Side-chain substitutions in an antibody Fv directed at a DUF4819 domain-containing protein

The target was a DUF4819 domain-containing protein: MITDATPKRSEIQIGTRVAVIEKQNQPSGVLTEGVVVKLLTKSPTHPYGIKVVLTGGKVGRVQKIIQ

The starting Fv, numbered sequentially along its heavy (H:) and light (L:) chains, was: VH: EVQLVESGGGLVQPGGSLRLSCAASGFTFSDYSMNWVRQAPGKGLEWVGEILSKEVDYTTHYAESVKGRFTISRDDSKNSLYLQMNSLKTEDTAVYYCARLGDVYYYSGKYINYFAPWGQGTTVTVSS VL: DIVMTQTPLSLSVTPGQPASISCKSSQSLNNKGRSRLLNWVLQKPGQSPQRLIYEVSKRDSGVPDRFSGSGSGTDFTLKISRVEAEDVGVYYCMQALPPITFGQGTKLEIK

Here is the predicted structure of the unmutated complex.
Amino acid sequence: MITDATPKRSEIQIGTRVAVIEKQNQPSGVLTEGVVVKLLTKSPTHPYGIKVVLTGGKVGRVQKIIQ
Amino acid sequence: EVQLVESGGGLVQPGGSLRLSCAASGFTFSDYSMNWVRQAPGKGLEWVGEILSKEVDYTTHYAESVKGRFTISRDDSKNSLYLQMNSLKTEDTAVYYCARLGDVYYYSGKYINYFAPWGQGTTVTVSS
Amino acid sequence: DIVMTQTPLSLSVTPGQPASISCKSSQSLNNKGRSRLLNWVLQKPGQSPQRLIYEVSKRDSGVPDRFSGSGSGTDFTLKISRVEAEDVGVYYCMQALPPITFGQGTKLEIK
């Protein structure tokens, strides 16, 4: 299986729709889609994805950008 | 079923203090930012503030009109949200709602329709 | 803080006629790929507020298709194609970027 790199911090802005992996869902791999309101990871990249806060307060690591 | 129930409202004199509570049920309370919103008699909605999850250190944000006087806290073990109001002014007279705001989520492209109701509100009256 | 300005502040509409409410933000809500931060909320008489529209144009569950939202940037619109008696109440636009802010509200009445 070829694993794609997760999106960089520079590719994500407040208002971007993303799919994140929440901590409790890491074993299942279930992704949560939502809209970013805050970026928590300061570095340009992270091996597990940029950590963000979504509207409504859920937190996860970005796996893909949706549109 | 998701429910939010506010309590603790009452009549208080200017300069006084009051503590509001919000009991939450029907969802994983600890995952969400929680908000207080108020509505003065005959007026529109005004956001008061928010408290984020434990994963982001329970960070709080406040509207400028209440900053320094109001404190939001939560107890995830009790599914409860609190608003401590100090140095109350007559312009703080309002119905106070607790709410989840801005939360829309999809799992694997499937919309999960969370009806995120507001509570019924609790009334705070500040008058001499 | 992002200021949300609604017009008109009051509407009186004959049943069956259309209604349109404008909401203007002081800063772009979908600037450079930002989007989906604009909601519409209805407060019916004697009730708590409830969400109608999320992500500018998407209807919440149970909201009739006579309600539609549109807009981008700073200019957003809620339309009701044919107003019914159950539609009375105060409509607020809300931007979901903390600190969260609401428009002043538009009171819809039946004449």

All structures and binding changes were predicted by a computational model, not measured.

The first variant combined H:E55F and H:Y105K. In CDR-H2, H:E55 had formed a salt bridge with target K51. In CDR-H3, H:Y105 had rested against target T32, L54 and K58 and hydrogen-bonded to the backbone of T55 and K58. The result was a large predicted loss, with no reliable pose. Removing the salt bridge and placing a positive charge near target K58 may both have contributed.

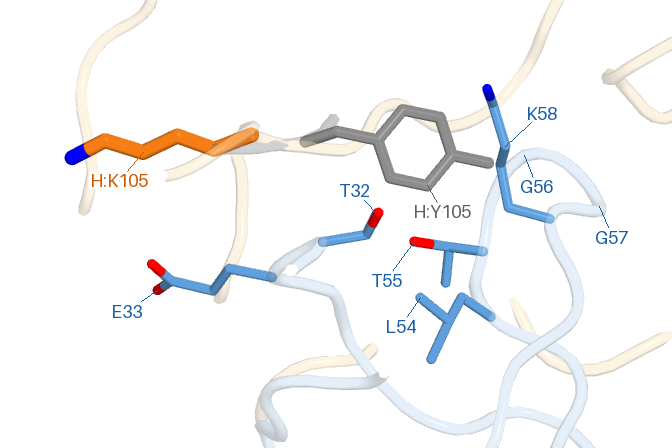
H:Y105K near target T32, L54 and K58, with the old side chain gray, the new one orange and target residues blue. Here and below, any dashes link polar atoms that lie close in one sampled model; the text follows the consensus of the predictions, so the two can differ.

The second variant replaced the same tyrosine through H:Y105V and added H:S108G, at a serine that grazed target L31. It was predicted to impair binding. Valine touched only target E33, and glycine made no lasting contact. A short aliphatic side chain probably could not replace tyrosine's reach and hydrogen bonding.

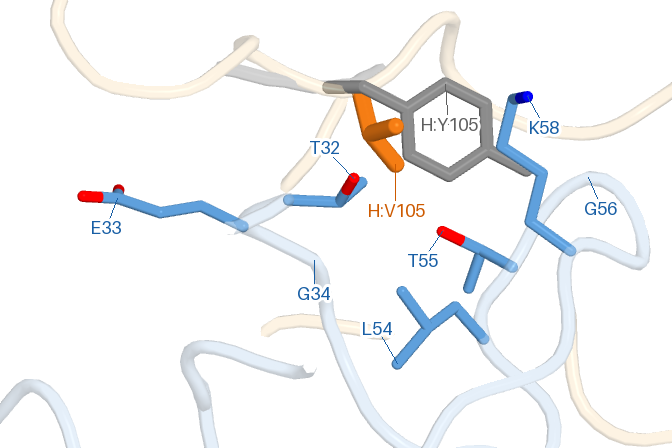
H:Y105V with target T32, E33, L54 and K58.

L:S35P altered a CDR-L1 serine that had no stable target contact, and gave a predicted loss. Proline made none either, so the contacts did not explain the result.

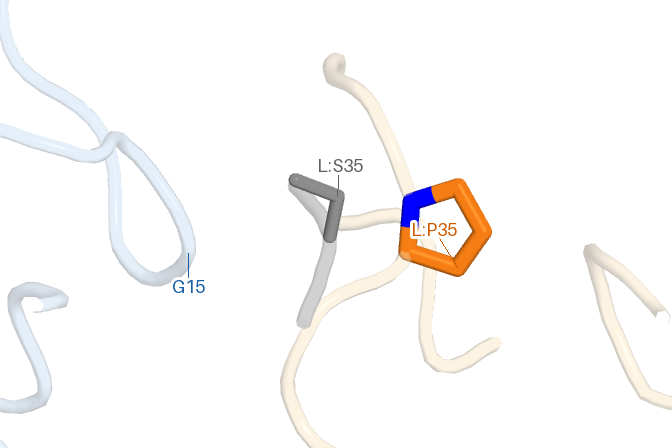
L:S35P near target G15.

H:S53D and H:D103G changed a CDR-H2 serine that brushed target G57 and V59 and a CDR-H3 aspartate lying against target G56. Binding was predicted to be greatly impaired, and the complex could not be modelled with confidence. The new carboxylate may have been poorly accommodated, although neither substitution was isolated.

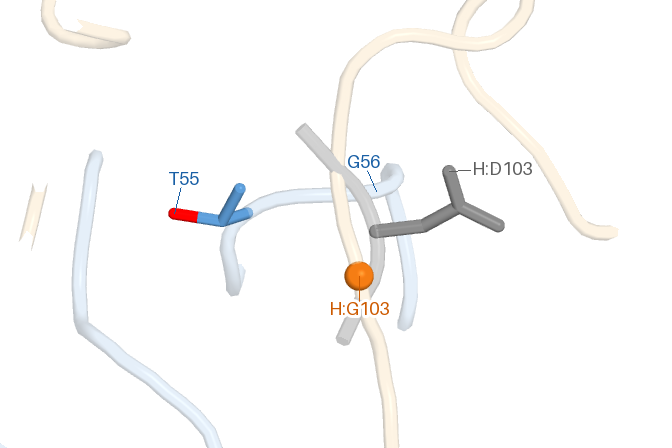
H:D103G beside target T55 and G56.

H:Y107N replaced a CDR-H3 ring that lay against target V30 and T32. It was predicted to improve binding and became the current lead. Asparagine hydrogen-bonded to target T32, while L:N31 gained contacts with target Q13, I14 and G15. The smaller polar residue may have let the Fv settle more favorably.

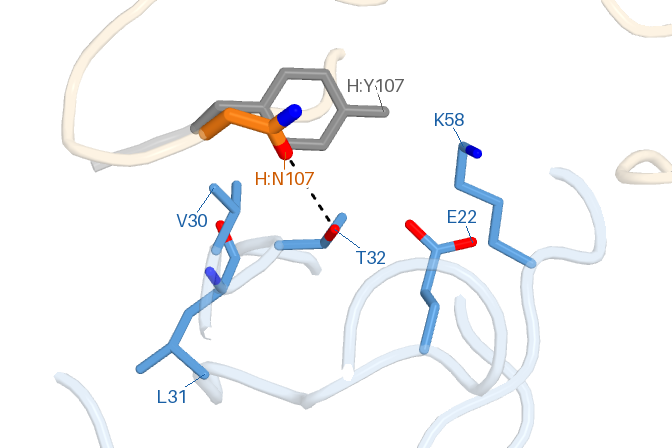
H:Y107N with target V30, L31 and T32.

On this background, H:Y105L was paired with L:E55T. The tyrosine had contacted target T32, L54, T55, G57 and K58, and the CDR-L2 glutamate had formed a salt bridge with target R17. A large predicted loss followed. No dependable pose emerged, plausibly because both chains gave up polar anchors at once.

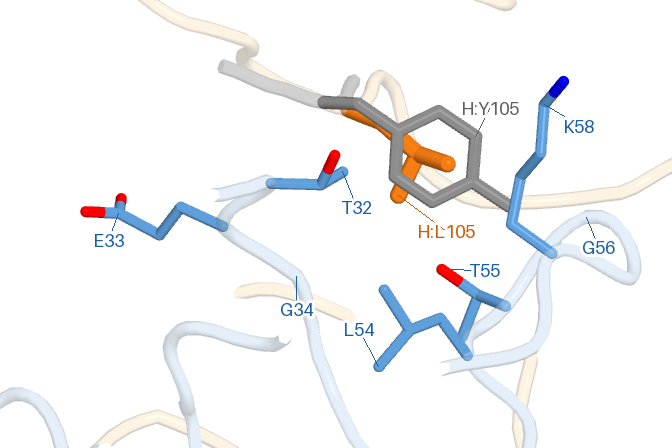
H:Y105L among target T32, L54, T55 and K58.

L:S35P was then tried in the current lead, where the serine still lacked a stable contact. It was again predicted to impair binding. Proline did not engage the target, and L:N31 lost contacts with target Q13, G15 and the T16 backbone, suggesting that its rigid ring disturbed the loop.

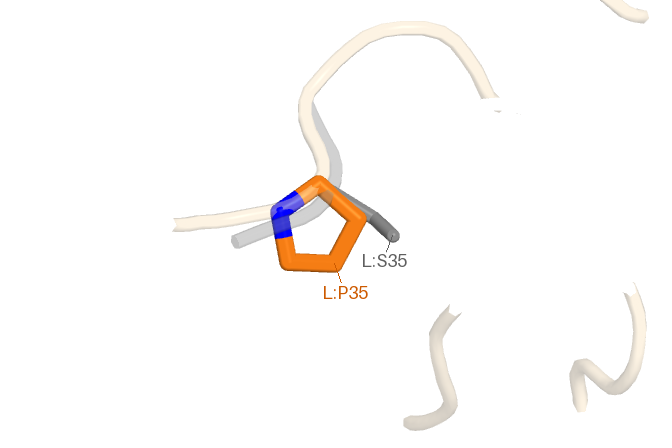
L:S35P, with no target residue close enough to be shown.

L:N31E and L:K32S changed an asparagine that engaged target Q13 through T16 and a lysine that leaned on target Q13. Predicted binding was essentially unchanged, and the current lead was retained. Neither new residue kept a steady contact, implying that these CDR-L1 interactions contributed little overall.

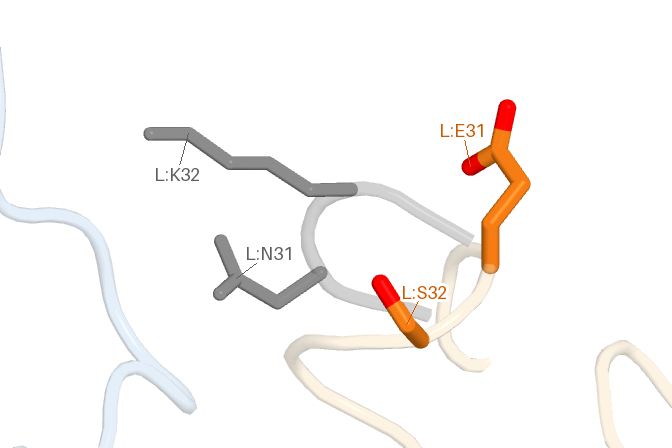
L:N31E and L:K32S, with the earlier binder superimposed on the new pose.

In CDR-H2, H:E55Y and H:V56F replaced the partner of target K51 and a valine touching target L40. The pair brought a large predicted loss and could not be reliably positioned. As in the first variant, an aromatic ring had displaced the salt-bridging acid, and two adjacent rings may also have crowded the site.

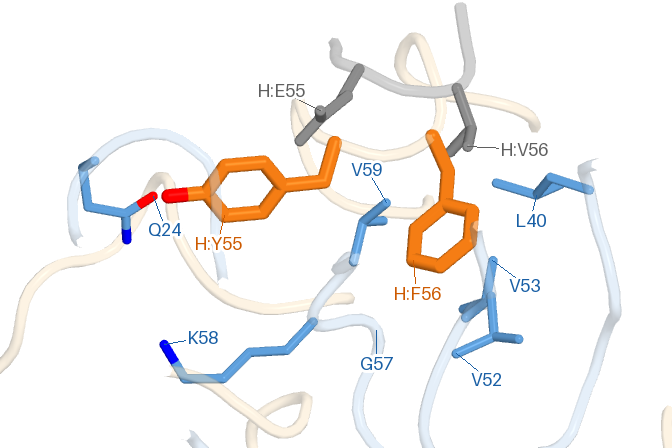
H:E55Y and H:V56F superimposed on the earlier pose, near target L40, V53 and V59.

The next variant carried H:S33L and H:V56I. The CDR-H1 serine had shared a main-chain hydrogen bond with target G56, while the valine met target L40. Together they were predicted to impair binding severely. Yet leucine kept that bond and packed against target G56 and G57, and isoleucine reached target L40, V53 and V59. Although L:L97 lost contact with target V37, the contacts offered no clear explanation.

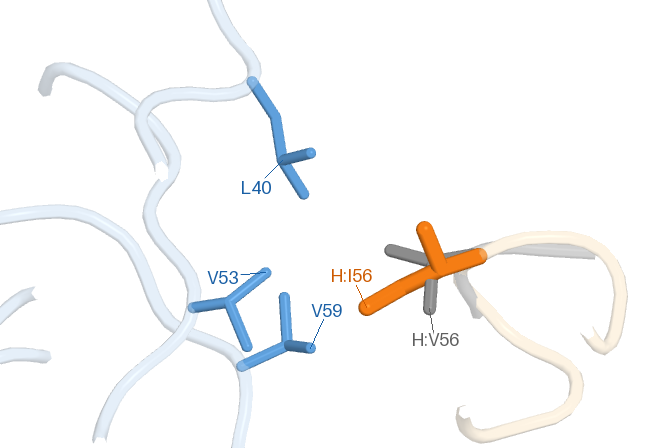
H:V56I with target L40, V53 and V59.

H:Y105L was next made alone, at the tyrosine that hydrogen-bonded to the backbone of target T55, G57 and K58. The outcome was a predicted loss. Leucine still packed against target T32 and K58 but made none of those bonds, so hydrophobic contact alone seemed insufficient. The larger loss when L:E55T accompanied it suggested that the salt bridge to target R17 also mattered.

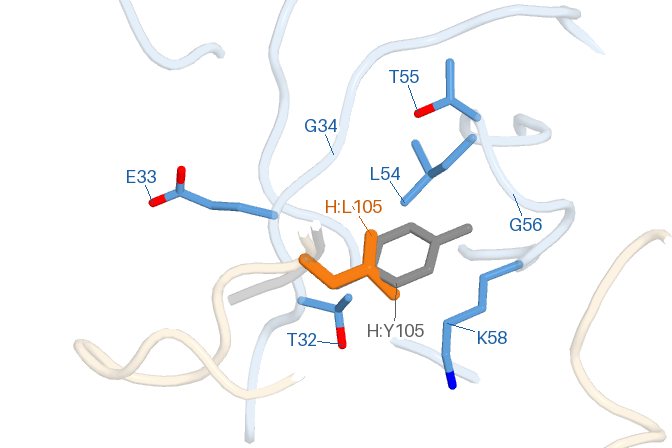
H:Y105L beside target T32, T55 and K58.

L:R34Y replaced a CDR-L1 arginine that only skimmed target Q67. It was predicted to be neutral and was not kept. Tyrosine packed against target I14, but L:N31 lost contacts with target G15 and T16, possibly an even exchange in a loosely engaged region.

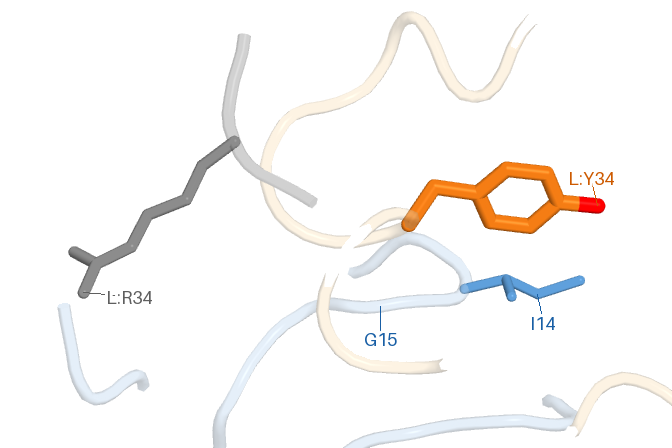
L:R34Y near target I14 and G15, with the earlier binder superimposed on the new pose.

H:Y106T changed a CDR-H3 tyrosine that lay along target E33 and shared a main-chain hydrogen bond with it. This was predicted to impair binding. Threonine made only glancing contact with target L31, T32 and E33. The ring had probably helped hold the two backbones together, showing how a main-chain bond can depend on a side chain.

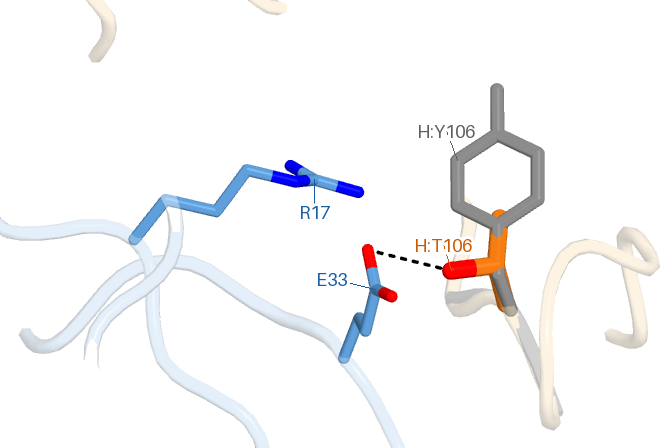
H:Y106T with target R17 and E33.

H:L52Y was then combined with H:D103G. The CDR-H2 leucine had no persistent contact, whereas the aspartate now touched and hydrogen-bonded to target T55. The variant produced a predicted gain and became the current lead. Tyrosine reached target K38, glycine lightly touched target T55 and G56, and H:V56 added contact with target V53. Aromatic packing against lysine, reduced crowding in CDR-H3, or both could have been responsible. The result also cast suspicion on H:S53D in the earlier pairing with H:D103G, although the backgrounds differed.

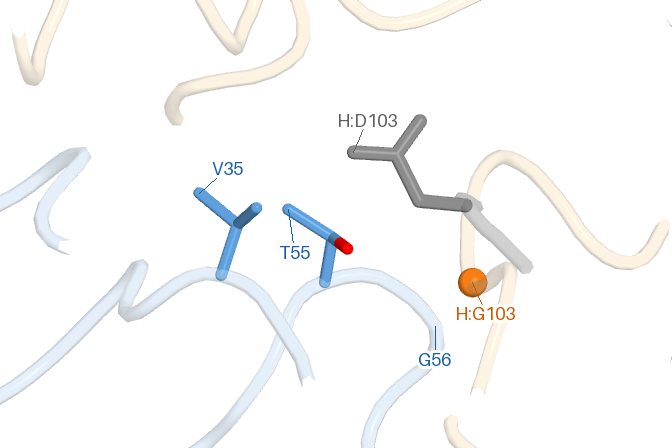
H:D103G near target V35, T55 and G56.

L:N31K replaced an asparagine whose remaining contact was a hydrogen bond to target Q13. Predicted binding stayed about level, so the current lead stood. Lysine only brushed Q13, consistent with that bond being dispensable.

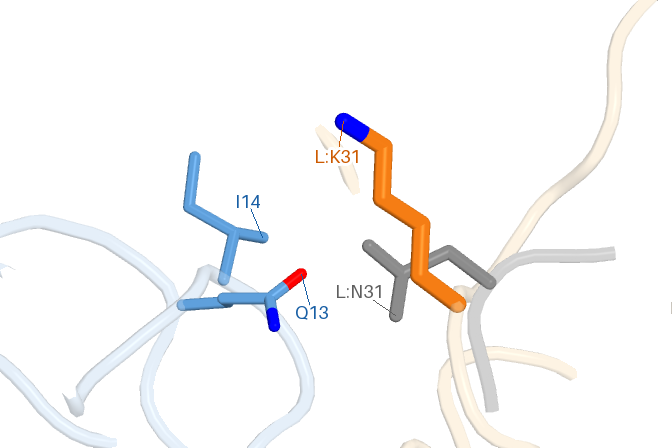
L:N31K beside target Q13 and I14.

H:S33Y enlarged the serine that hydrogen-bonded to the backbone of target G56. No appreciable change was predicted, and it was not carried forward. Tyrosine preserved that bonding and packed against target V53, T55, G56 and G57. Meanwhile H:E55 and H:V56 lost packing against target K51 and V53, respectively, which may have offset the additions.

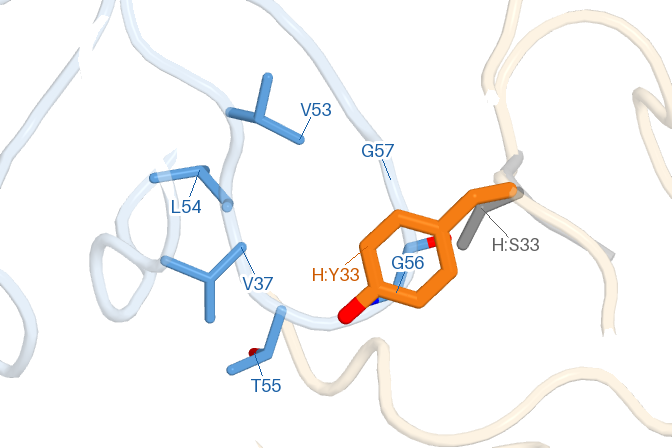
H:S33Y with target V53, T55, G56 and G57.

L:N31P returned to the asparagine bonded to target Q13. The prediction was neutral, and the current lead was retained. Proline made no stable contact, again suggesting that the interface depended little on this side chain.

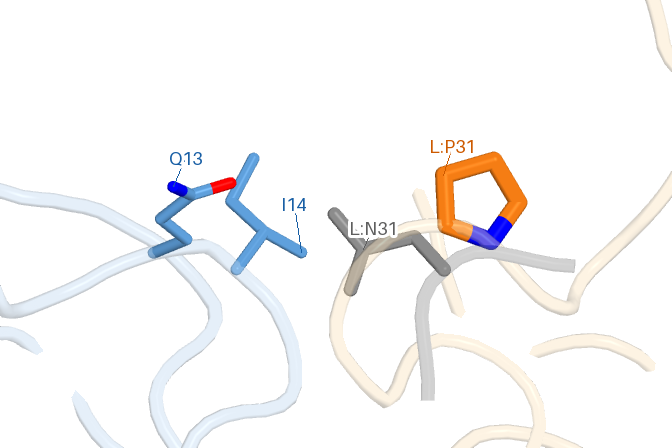
L:N31P near target Q13 and I14.

The best design carried H:L52Y, H:D103G and H:Y107N, with a confidently modelled interface and a large predicted gain over the start: VH: EVQLVESGGGLVQPGGSLRLSCAASGFTFSDYSMNWVRQAPGKGLEWVGEIYSKEVDYTTHYAESVKGRFTISRDDSKNSLYLQMNSLKTEDTAVYYCARLGGVYYNSGKYINYFAPWGQGTTVTVSS VL: DIVMTQTPLSLSVTPGQPASISCKSSQSLNNKGRSRLLNWVLQKPGQSPQRLIYEVSKRDSGVPDRFSGSGSGTDFTLKISRVEAEDVGVYYCMQALPPITFGQGTKLEIK

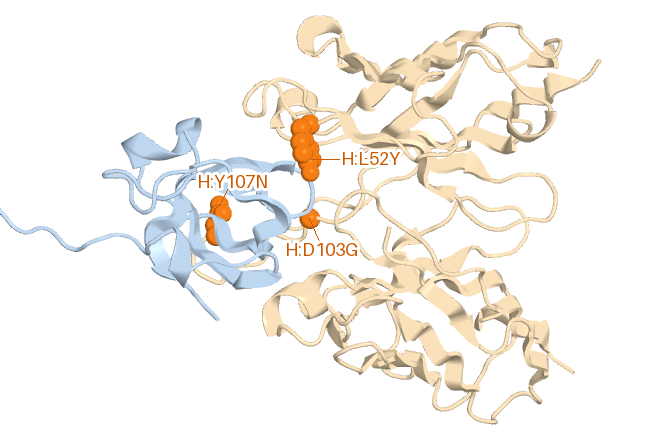
The final complex, with the target pale blue, the binder pale orange and the substituted side chains as orange spheres.

Overall, the predictions favored an interface carried mainly by the heavy chain. Tyrosine was preferred at H:105, where it combined packing against target T32, L54 and K58 with hydrogen bonding to the target backbone, and at H:106, alongside target E33. A smaller polar residue suited H:107, and tyrosine at H:52 was favored together with glycine at H:103. Acidic residues at H:55 and L:55, facing target K51 and R17, and a compact valine at H:56, facing target L40, appeared worth preserving, although that evidence came from paired substitutions.

The predictions disfavored proline at L:35, aliphatic replacements for H:Y105, and the combinations that placed aromatic rings at H:55 and H:56, aspartate at H:53, or leucine at H:33 with isoleucine at H:56. By contrast, L:31, L:32 and L:34 tolerated the changes tried, as did H:33 with tyrosine. Additional contacts alone did not reliably improve predicted binding.